# Nanobody mutations against a DUF1801 domain-containing protein

The target was a bacterial DUF1801 domain-containing protein. Its site was a mostly helical surface, with a hydrophobic patch bordered by charged side chains and a short loop. Every structure and binding outcome here was computed, and none came from an assay.

Target sequence: MTVDEYIVASPDVARPILRRIREMAVVLCPDAHETISYKMPALRQGRVFLYYAGFKHHIGIYPPVKAPAELVEALKPHRGPKGNLQFRYADGIPYDLVERVILSLHTEYASGAASAGAESRQ

Starting nanobody sequence: QVQLQESGGGLVQAGGSLRLSCAASGSDISKYYVGWYRQAPGKQREFVAISASNGENYAGSVKGRFTISRDNAKNTVYLQMNSLEPEDTAVYYCNVRYDFERYWGQGTQVTVSA

Structure prediction before any mutation:
Amino acid sequence: MTVDEYIVASPDVARPILRRIREMAVVLCPDAHETISYKMPALRQGRVFLYYAGFKHHIGIYPPVKAPAELVEALKPHRGPKGNLQFRYADGIPYDLVERVILSLHTEYASGAASAGAESRQ
Amino acid sequence: QVQLQESGGGLVQAGGSLRLSCAASGSDISKYYVGWYRQAPGKQREFVAISASNGENYAGSVKGRFTISRDNAKNTVYLQMNSLEPEDTAVYYCNVRYDFERYWGQGTQVTVSA
């Protein structure tokens, strides 16, 4: 399965949103490679740092954002019951916030040192 | 149609600084992702920096030394390059992107001598 095939098979409301998130991620992270992981679109640069999926009522984005603190605070309204990010279609997709999420995840997980992404760095 | 003109390249000693400019015309670049790429002789063009509405990103080899910025009033993007190394020697290209639109400048040469 390719990312294109995943998007085509997604709910109608999700397809243009997924295409926009995909473009955003690829443009912002040009050294990353697209893949499918856990049966959803993902980006890898050394390791997978971004997963995104279109569900019936929302977009899911993974893994959890750990920093910066103001972004974590801004994301609280978008956490599902298990703490995962859910951006409901009915609420409108906050693309400016999604952009910040992509950049934060790249910084945290794609810096070339496996597992070192949890370390606080300057 | 967006047209891009790079300037600010030149010869500089290792450890020195340069500021590259990319002047855009034909459209307001505020809606675009704007970036810098470089190509050394015999190498593939590589990513340097990208500016978005809510942040920026850098190649690992330049992070902490290079800073991308915008001046929307002048429709211009900058790359401040500090602590330059001989390995930074390349032709630097400005790039703008929005949706499937992609525009490239002609490039400006940066040469860093030991």

Numbering runs sequentially along each chain, with no antibody scheme applied. In the starting model, binder Tyr33 and Ile50 lay against target Val27 and Leu28, binder Arg97 against Val27, and binder Phe47 against target Pro30. CDR2 met target Asp96, Glu99 and Arg100, while binder Asp99 in CDR3 sat by target Glu23. Each candidate carried one binder mutation and was compared with the baseline, the best design up to that point.

## CDR2 position 54 and CDR1 position 33

Asn54Trp was predicted to be strongly unfavorable for binding. In CDR2, Asn54 had hydrogen-bonded to target Asp96 and Glu99, rested against Asp96 and Arg100, and made a backbone hydrogen bond to Glu99. The candidate could not be placed reliably on the target, perhaps because an indole was too bulky for this spot.

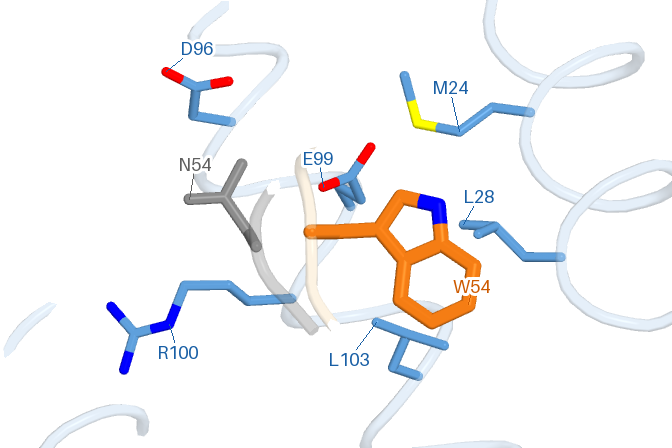
Asn54Trp laid onto the baseline pose near target Asp96, Glu99 and Arg100, with the old side chain gray, the new one orange and target residues blue. These views use one predicted model apiece and draw its polar contacts as dashes; some don't hold up in repeat predictions, and the text doesn't count them.

The Tyr33Asn variant was expected to lose much of its affinity. The CDR1 tyrosine had covered target Val27 and Leu28 and hydrogen-bonded to Glu99, and no dependable pose emerged without it. A short, polar amide probably made a poor cover for two hydrophobic side chains.

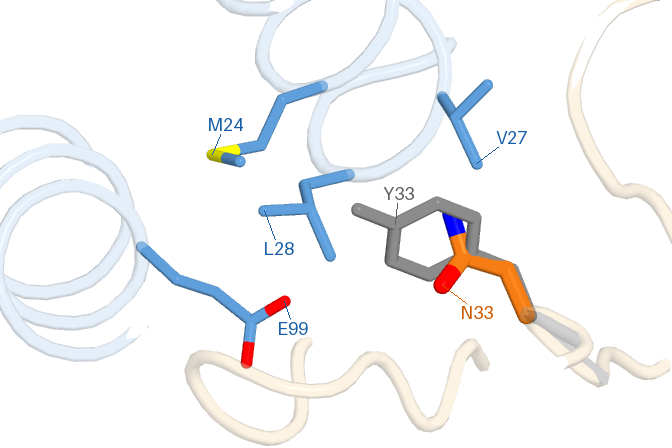
Tyr33Asn superimposed on the baseline pose, with target Met24, Val27, Leu28 and Glu99.

All told, the Asn54Phe variant bound more weakly in the model. Phenylalanine kept the contacts with target Asp96 and Arg100 and the backbone bond to Glu99, and binder Tyr33 gained packing against Glu99. The amide's hydrogen bonds were gone, however, and the ring apparently did not fit well enough to make up for them.

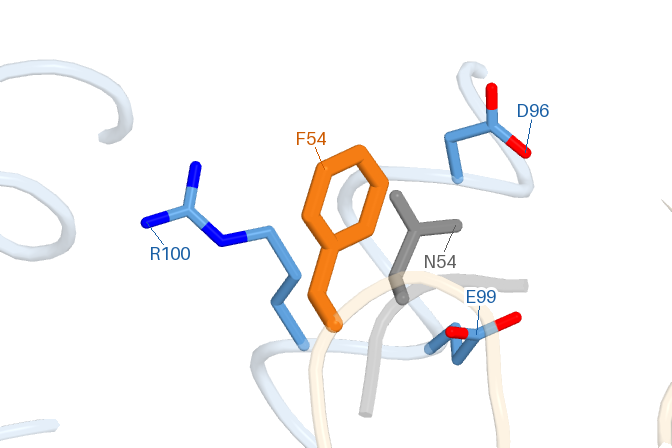
Asn54Phe beside target Asp96, Glu99 and Arg100.

Asn54Leu was computed to be highly unfavorable. It removed the amide that had bonded to target Asp96 and Glu99, and the resulting pose was uncertain. Leucine fared worse than the larger phenylalanine, so size alone could not explain the position's preferences.

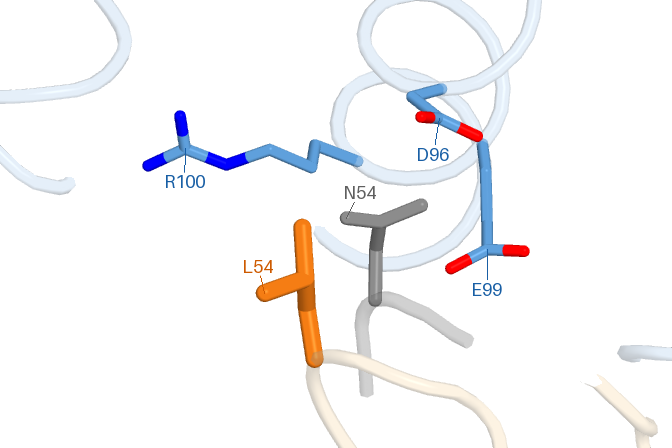
Asn54Leu with target Asp96, Glu99 and Arg100.

## CDR2 positions 55 to 57 and the neighboring CDR1

The Asn57Asp variant was predicted to lose affinity sharply. Asn57 had hydrogen-bonded to the backbone of target Leu28, whereas the candidate had no trustworthy pose. Aspartate has nearly the same shape but cannot donate a hydrogen bond to a backbone carbonyl. That loss, or the added charge, may have been responsible.

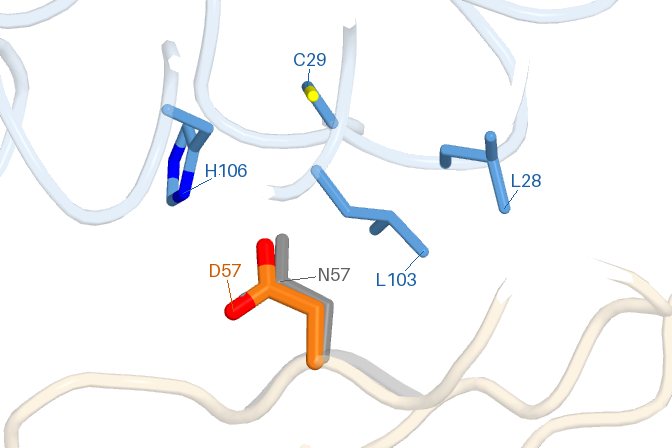
Asn57Asp overlaid on the baseline pose near target Leu28, Cys29, Leu103 and His106.

Overall, the Glu56Asp variant was modelled as binding far more weakly. Glu56 had only grazed target Leu103, yet shortening it by one methylene left the complex without a clear arrangement. So faint a contact did not explain the result.

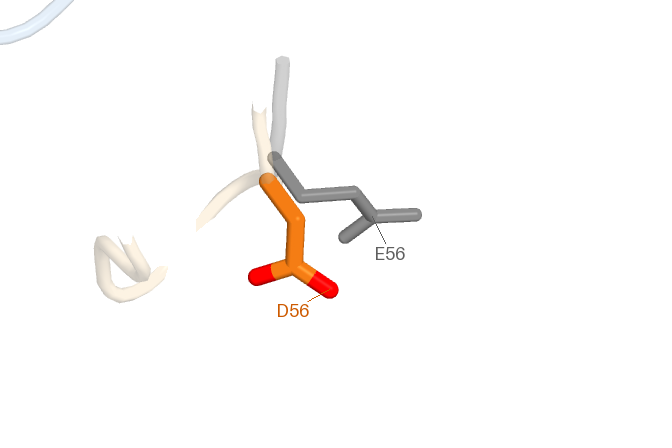
Glu56Asp, with no target residue near enough to be drawn.

Gly55Pro was very unfavorable for predicted binding. Gly55 had lightly touched target Glu99 and Leu103, and the proline candidate could not be positioned with confidence. Proline restricts the backbone and removes its NH donor, either of which could have disturbed the CDR2 turn.

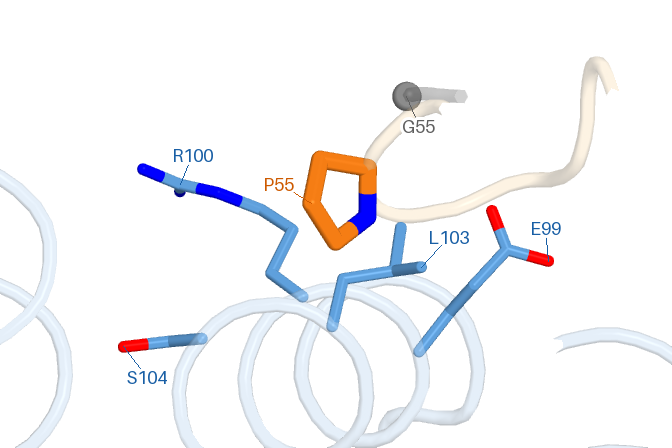
Gly55Pro placed on the baseline pose beside target Glu99, Arg100, Leu103 and Ser104.

The Asn57His variant was expected to suffer a large drop in affinity. With an imidazole replacing the amide that had bonded to the backbone of target Leu28, no reliable pose was found. Histidine can donate a hydrogen bond, so this result and the aspartate one suggested that the position needed asparagine's geometry as well as its chemistry.

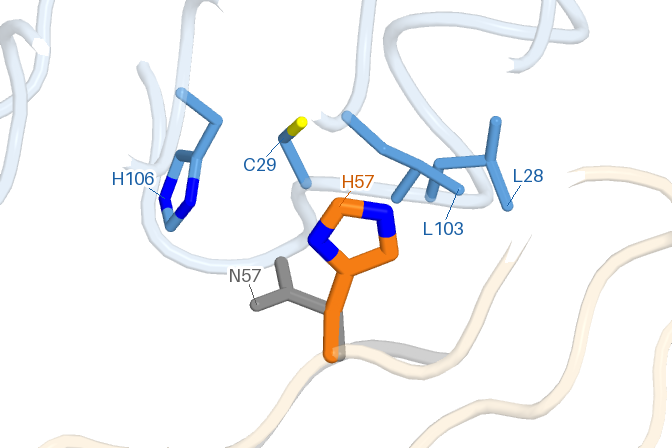
Asn57His laid onto the baseline pose, with target Leu28, Cys29, Leu103 and His106.

On balance, the Tyr33Phe variant bound much more weakly in the prediction. It retained the ring that had covered target Val27 and Leu28 and lacked only the hydroxyl that had reached Glu99, yet its placement was uncertain. An aromatic ring alone was apparently insufficient in this baseline.

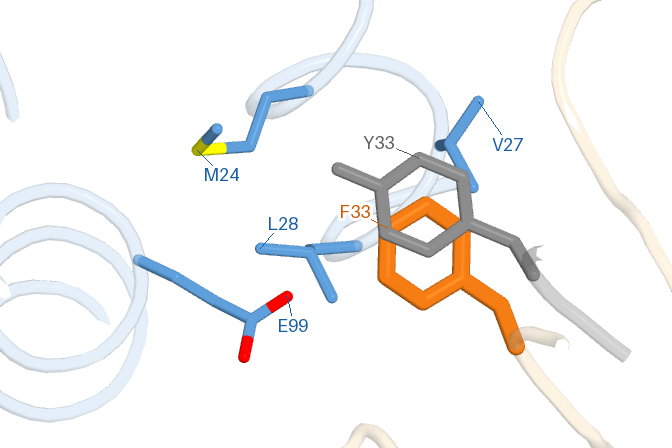
Tyr33Phe near target Met24, Val27, Leu28 and Glu99.

Glu56Tyr was predicted to be about neutral for binding. Like glutamate, tyrosine only brushed target Leu103. In CDR3, binder Arg102 gained a salt bridge to target Glu23, and binder Asp99 was no longer close to that like charge, but these shifts brought no net benefit. Position 56 evidently did not require an acid, and the starting design remained the baseline.

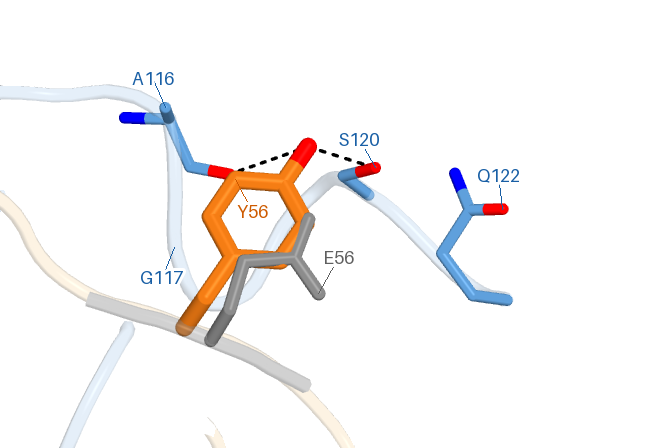
Glu56Tyr with target Ala116, Gly117, Ser120 and Gln122.

## The residues facing target Glu99

The Ser53Phe variant was expected to gain affinity. This CDR2 position kept its backbone hydrogen bond to target Glu99, and the new ring added packing against the same residue. Glutamate has a nonpolar stretch below its carboxylate, which plausibly suited the ring. The close approach of binder Asp99 to target Glu23 also disappeared, although the same change had brought no gain with Glu56Tyr. Ser53Phe was carried forward as the new baseline.

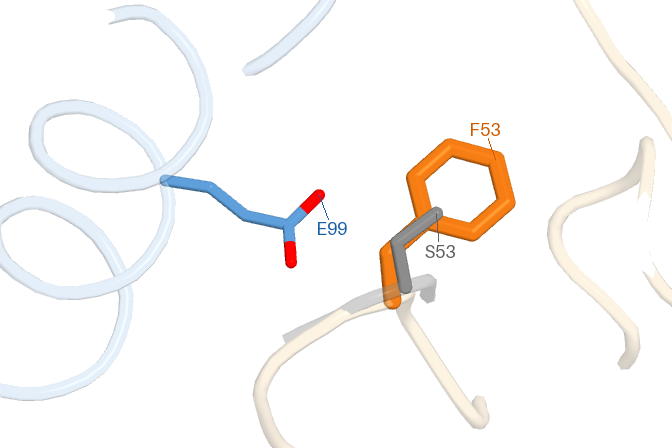
Ser53Phe next to target Glu99.

Against that baseline, the Tyr33Thr variant was computed to bind far more weakly. Tyr33 had still been covering target Val27 and Leu28 and bonding to Glu99, and the threonine candidate lacked a credible pose. Threonine offered a hydroxyl, but probably had too little reach and surface to replace tyrosine.

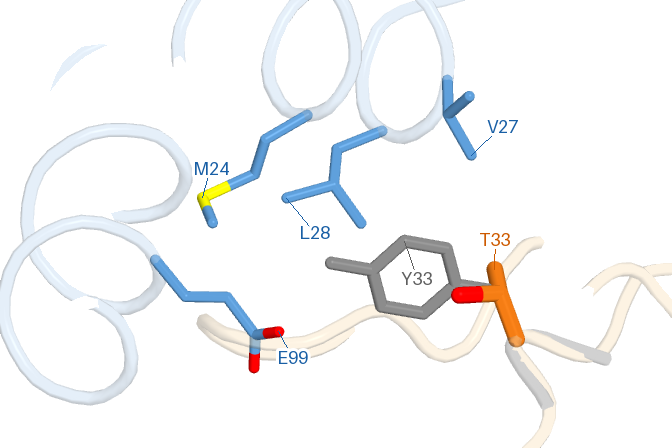
Tyr33Thr superimposed on the baseline pose near target Met24, Val27, Leu28 and Glu99.

Ala52Asn was strongly unfavorable in the prediction. The alanine, in CDR2, had sat directly against target Glu99, and the larger amide gave no settled complex. There was probably little room at this position for anything beyond a methyl group.

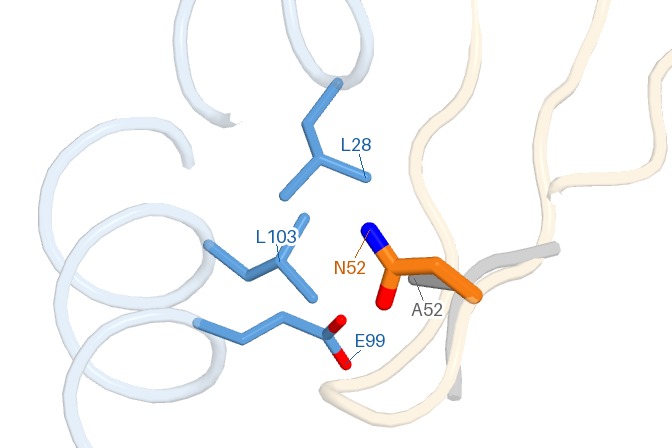
Ala52Asn overlaid on the baseline pose, with target Leu28, Glu99 and Leu103.

The Asn54Leu variant, now made alongside Phe53, was predicted to lose a great deal of affinity. In this baseline Asn54 had hydrogen-bonded to target Asp96 and Glu99, kept its backbone bond to Glu99 and leaned on Arg100. Leucine again left the pose in doubt, so the neighboring ring had not made it acceptable.

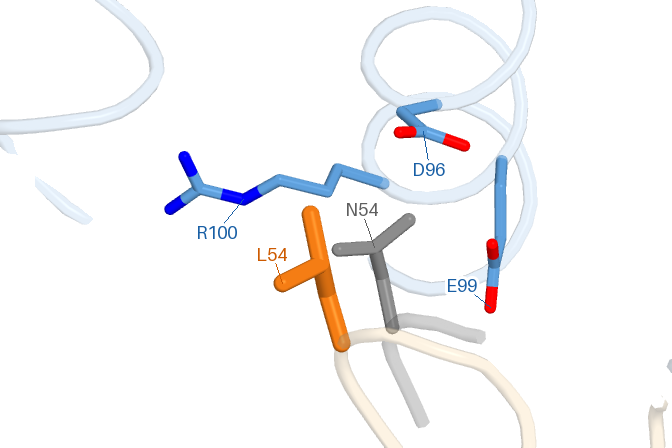
Asn54Leu beside target Asp96, Glu99 and Arg100.

All told, the Tyr33Phe variant of the Phe53 baseline was modelled as a much weaker binder. Tyrosine had packed against target Val27 and Leu28 and bonded to Glu99, while phenylalanine yielded no reliable placement. The repeated result suggested that the hydroxyl mattered in both baselines, whether through that bond or by orienting the ring.

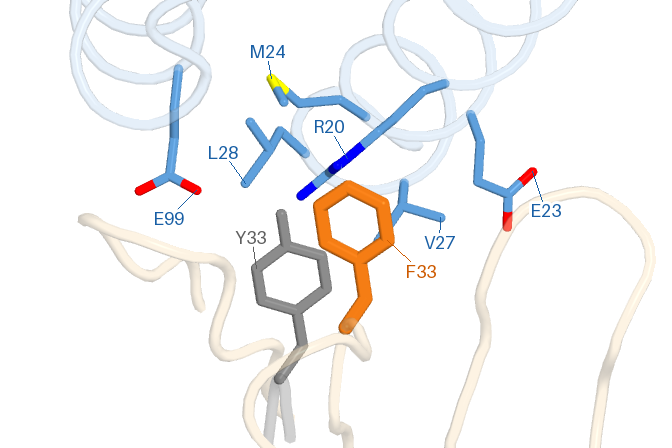
Tyr33Phe with target Arg20, Glu23, Met24, Val27, Leu28 and Glu99.

Phe53Tyr was computed to be unfavorable for binding. Tyrosine preserved both the backbone bond and the packing with target Glu99, and binder Tyr33 also came to rest against Glu99. These contacts did not account for the decline, though the added hydroxyl may have given up water without finding a partner.

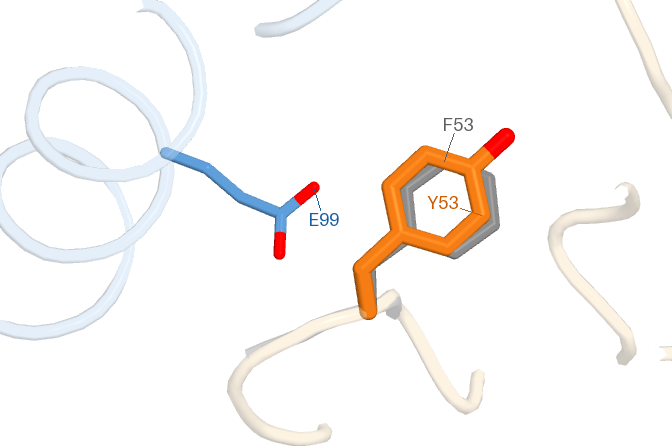
Phe53Tyr beside target Glu99.

The Ala52Gly variant was predicted to gain affinity. Where alanine had pressed against target Glu99, glycine only skimmed Glu99 and Leu28. Binder Asn54 gained packing against Glu99, and binder Asp99 formed a backbone hydrogen bond to target Glu23, at the price of bringing the two acids close again. Binder Tyr33 lost its hydrogen bond to Glu99, so that bond was dispensable in this setting.

Taken with the asparagine result, this suggested that less bulk at position 52 let CDR2 settle more comfortably around target Glu99. Ala52Gly joined Ser53Phe in the baseline.

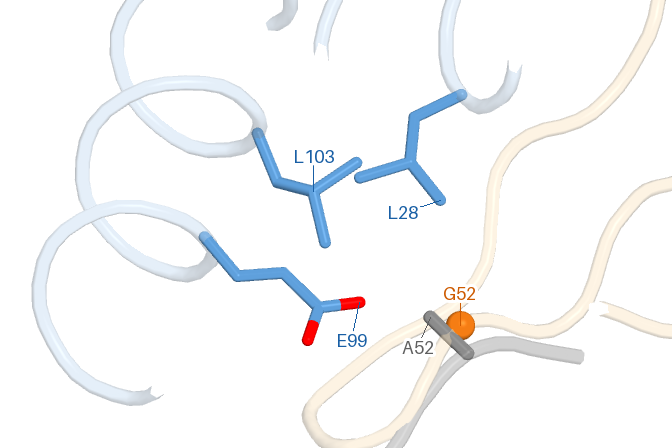
Ala52Gly near target Leu28, Glu99 and Leu103.

Overall, the Asn54Val variant bound more strongly in the model. Valine gave up the side-chain hydrogen bonds to target Asp96 and Glu99, but kept the backbone bond to Glu99 and the packing against Asp96, Glu99 and Arg100. Binder Gly55 added a backbone hydrogen bond to Glu99, and binder Asn57 came to lie against target Leu103.

The amide was therefore not essential here. A compact, beta-branched side chain may have fitted where leucine and the aromatics had not, letting the loop backbone engage the target more fully. Valine was tried only with Gly52 and Phe53 present, so its benefit may have depended on them. The mutation was kept.

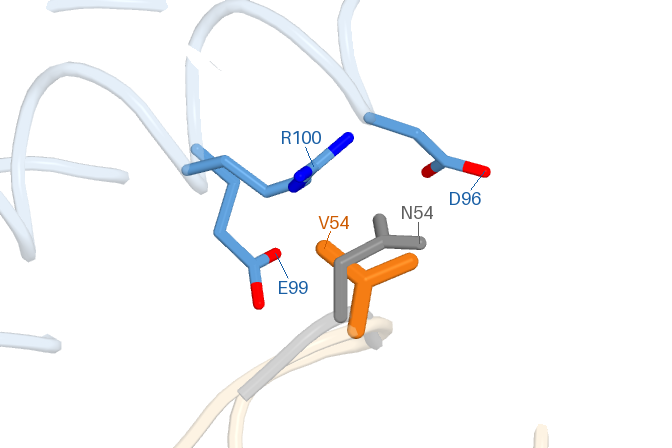
Asn54Val with target Asp96, Glu99 and Arg100.

## The whole interface

The best design was Ala52Gly/Ser53Phe/Asn54Val. It was predicted to bind far better than the starting nanobody, and its interface was modelled with confidence.

Final nanobody sequence: QVQLQESGGGLVQAGGSLRLSCAASGSDISKYYVGWYRQAPGKQREFVAISGFVGENYAGSVKGRFTISRDNAKNTVYLQMNSLEPEDTAVYYCNVRYDFERYWGQGTQVTVSA

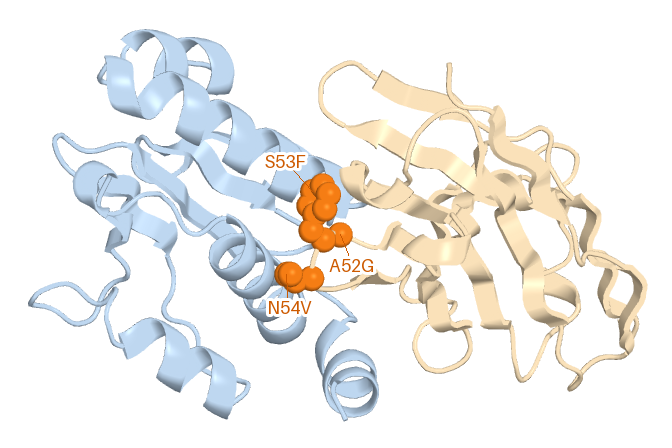
The final complex, with the target pale blue, the binder pale orange and side chains that differ from the start shown as orange spheres.

The predictions favored a binder that presented its CDR2 backbone to target Glu99, which in the final model formed hydrogen bonds with the backbones of Phe53, Val54 and Gly55. The preferred loop had no side chain at 52, an aromatic ring without a hydroxyl at 53, a compact branched residue at 54 against target Asp96, Glu99 and Arg100, and glycine rather than proline at 55.

At target Val27 and Leu28, the models favored tyrosine at binder position 33, even though its hydrogen bond was absent from the final interface. They also favored asparagine at 57, bonded to the Leu28 backbone and resting on target Leu103. Binder Ile50 and Arg97 shared the hydrophobic patch, Phe47 covered target Pro30, and Asp99 made a backbone bond to target Glu23, but none of these four binder positions was varied.

The predictions argued against enlarging position 52, adding a hydroxyl to the ring at 53, placing leucine or an aromatic at 54, and every replacement tried for Tyr33 or Asn57. Position 56 tolerated tyrosine but not aspartate, so even a conservative mutation at the edge of the interface could be costly in the models.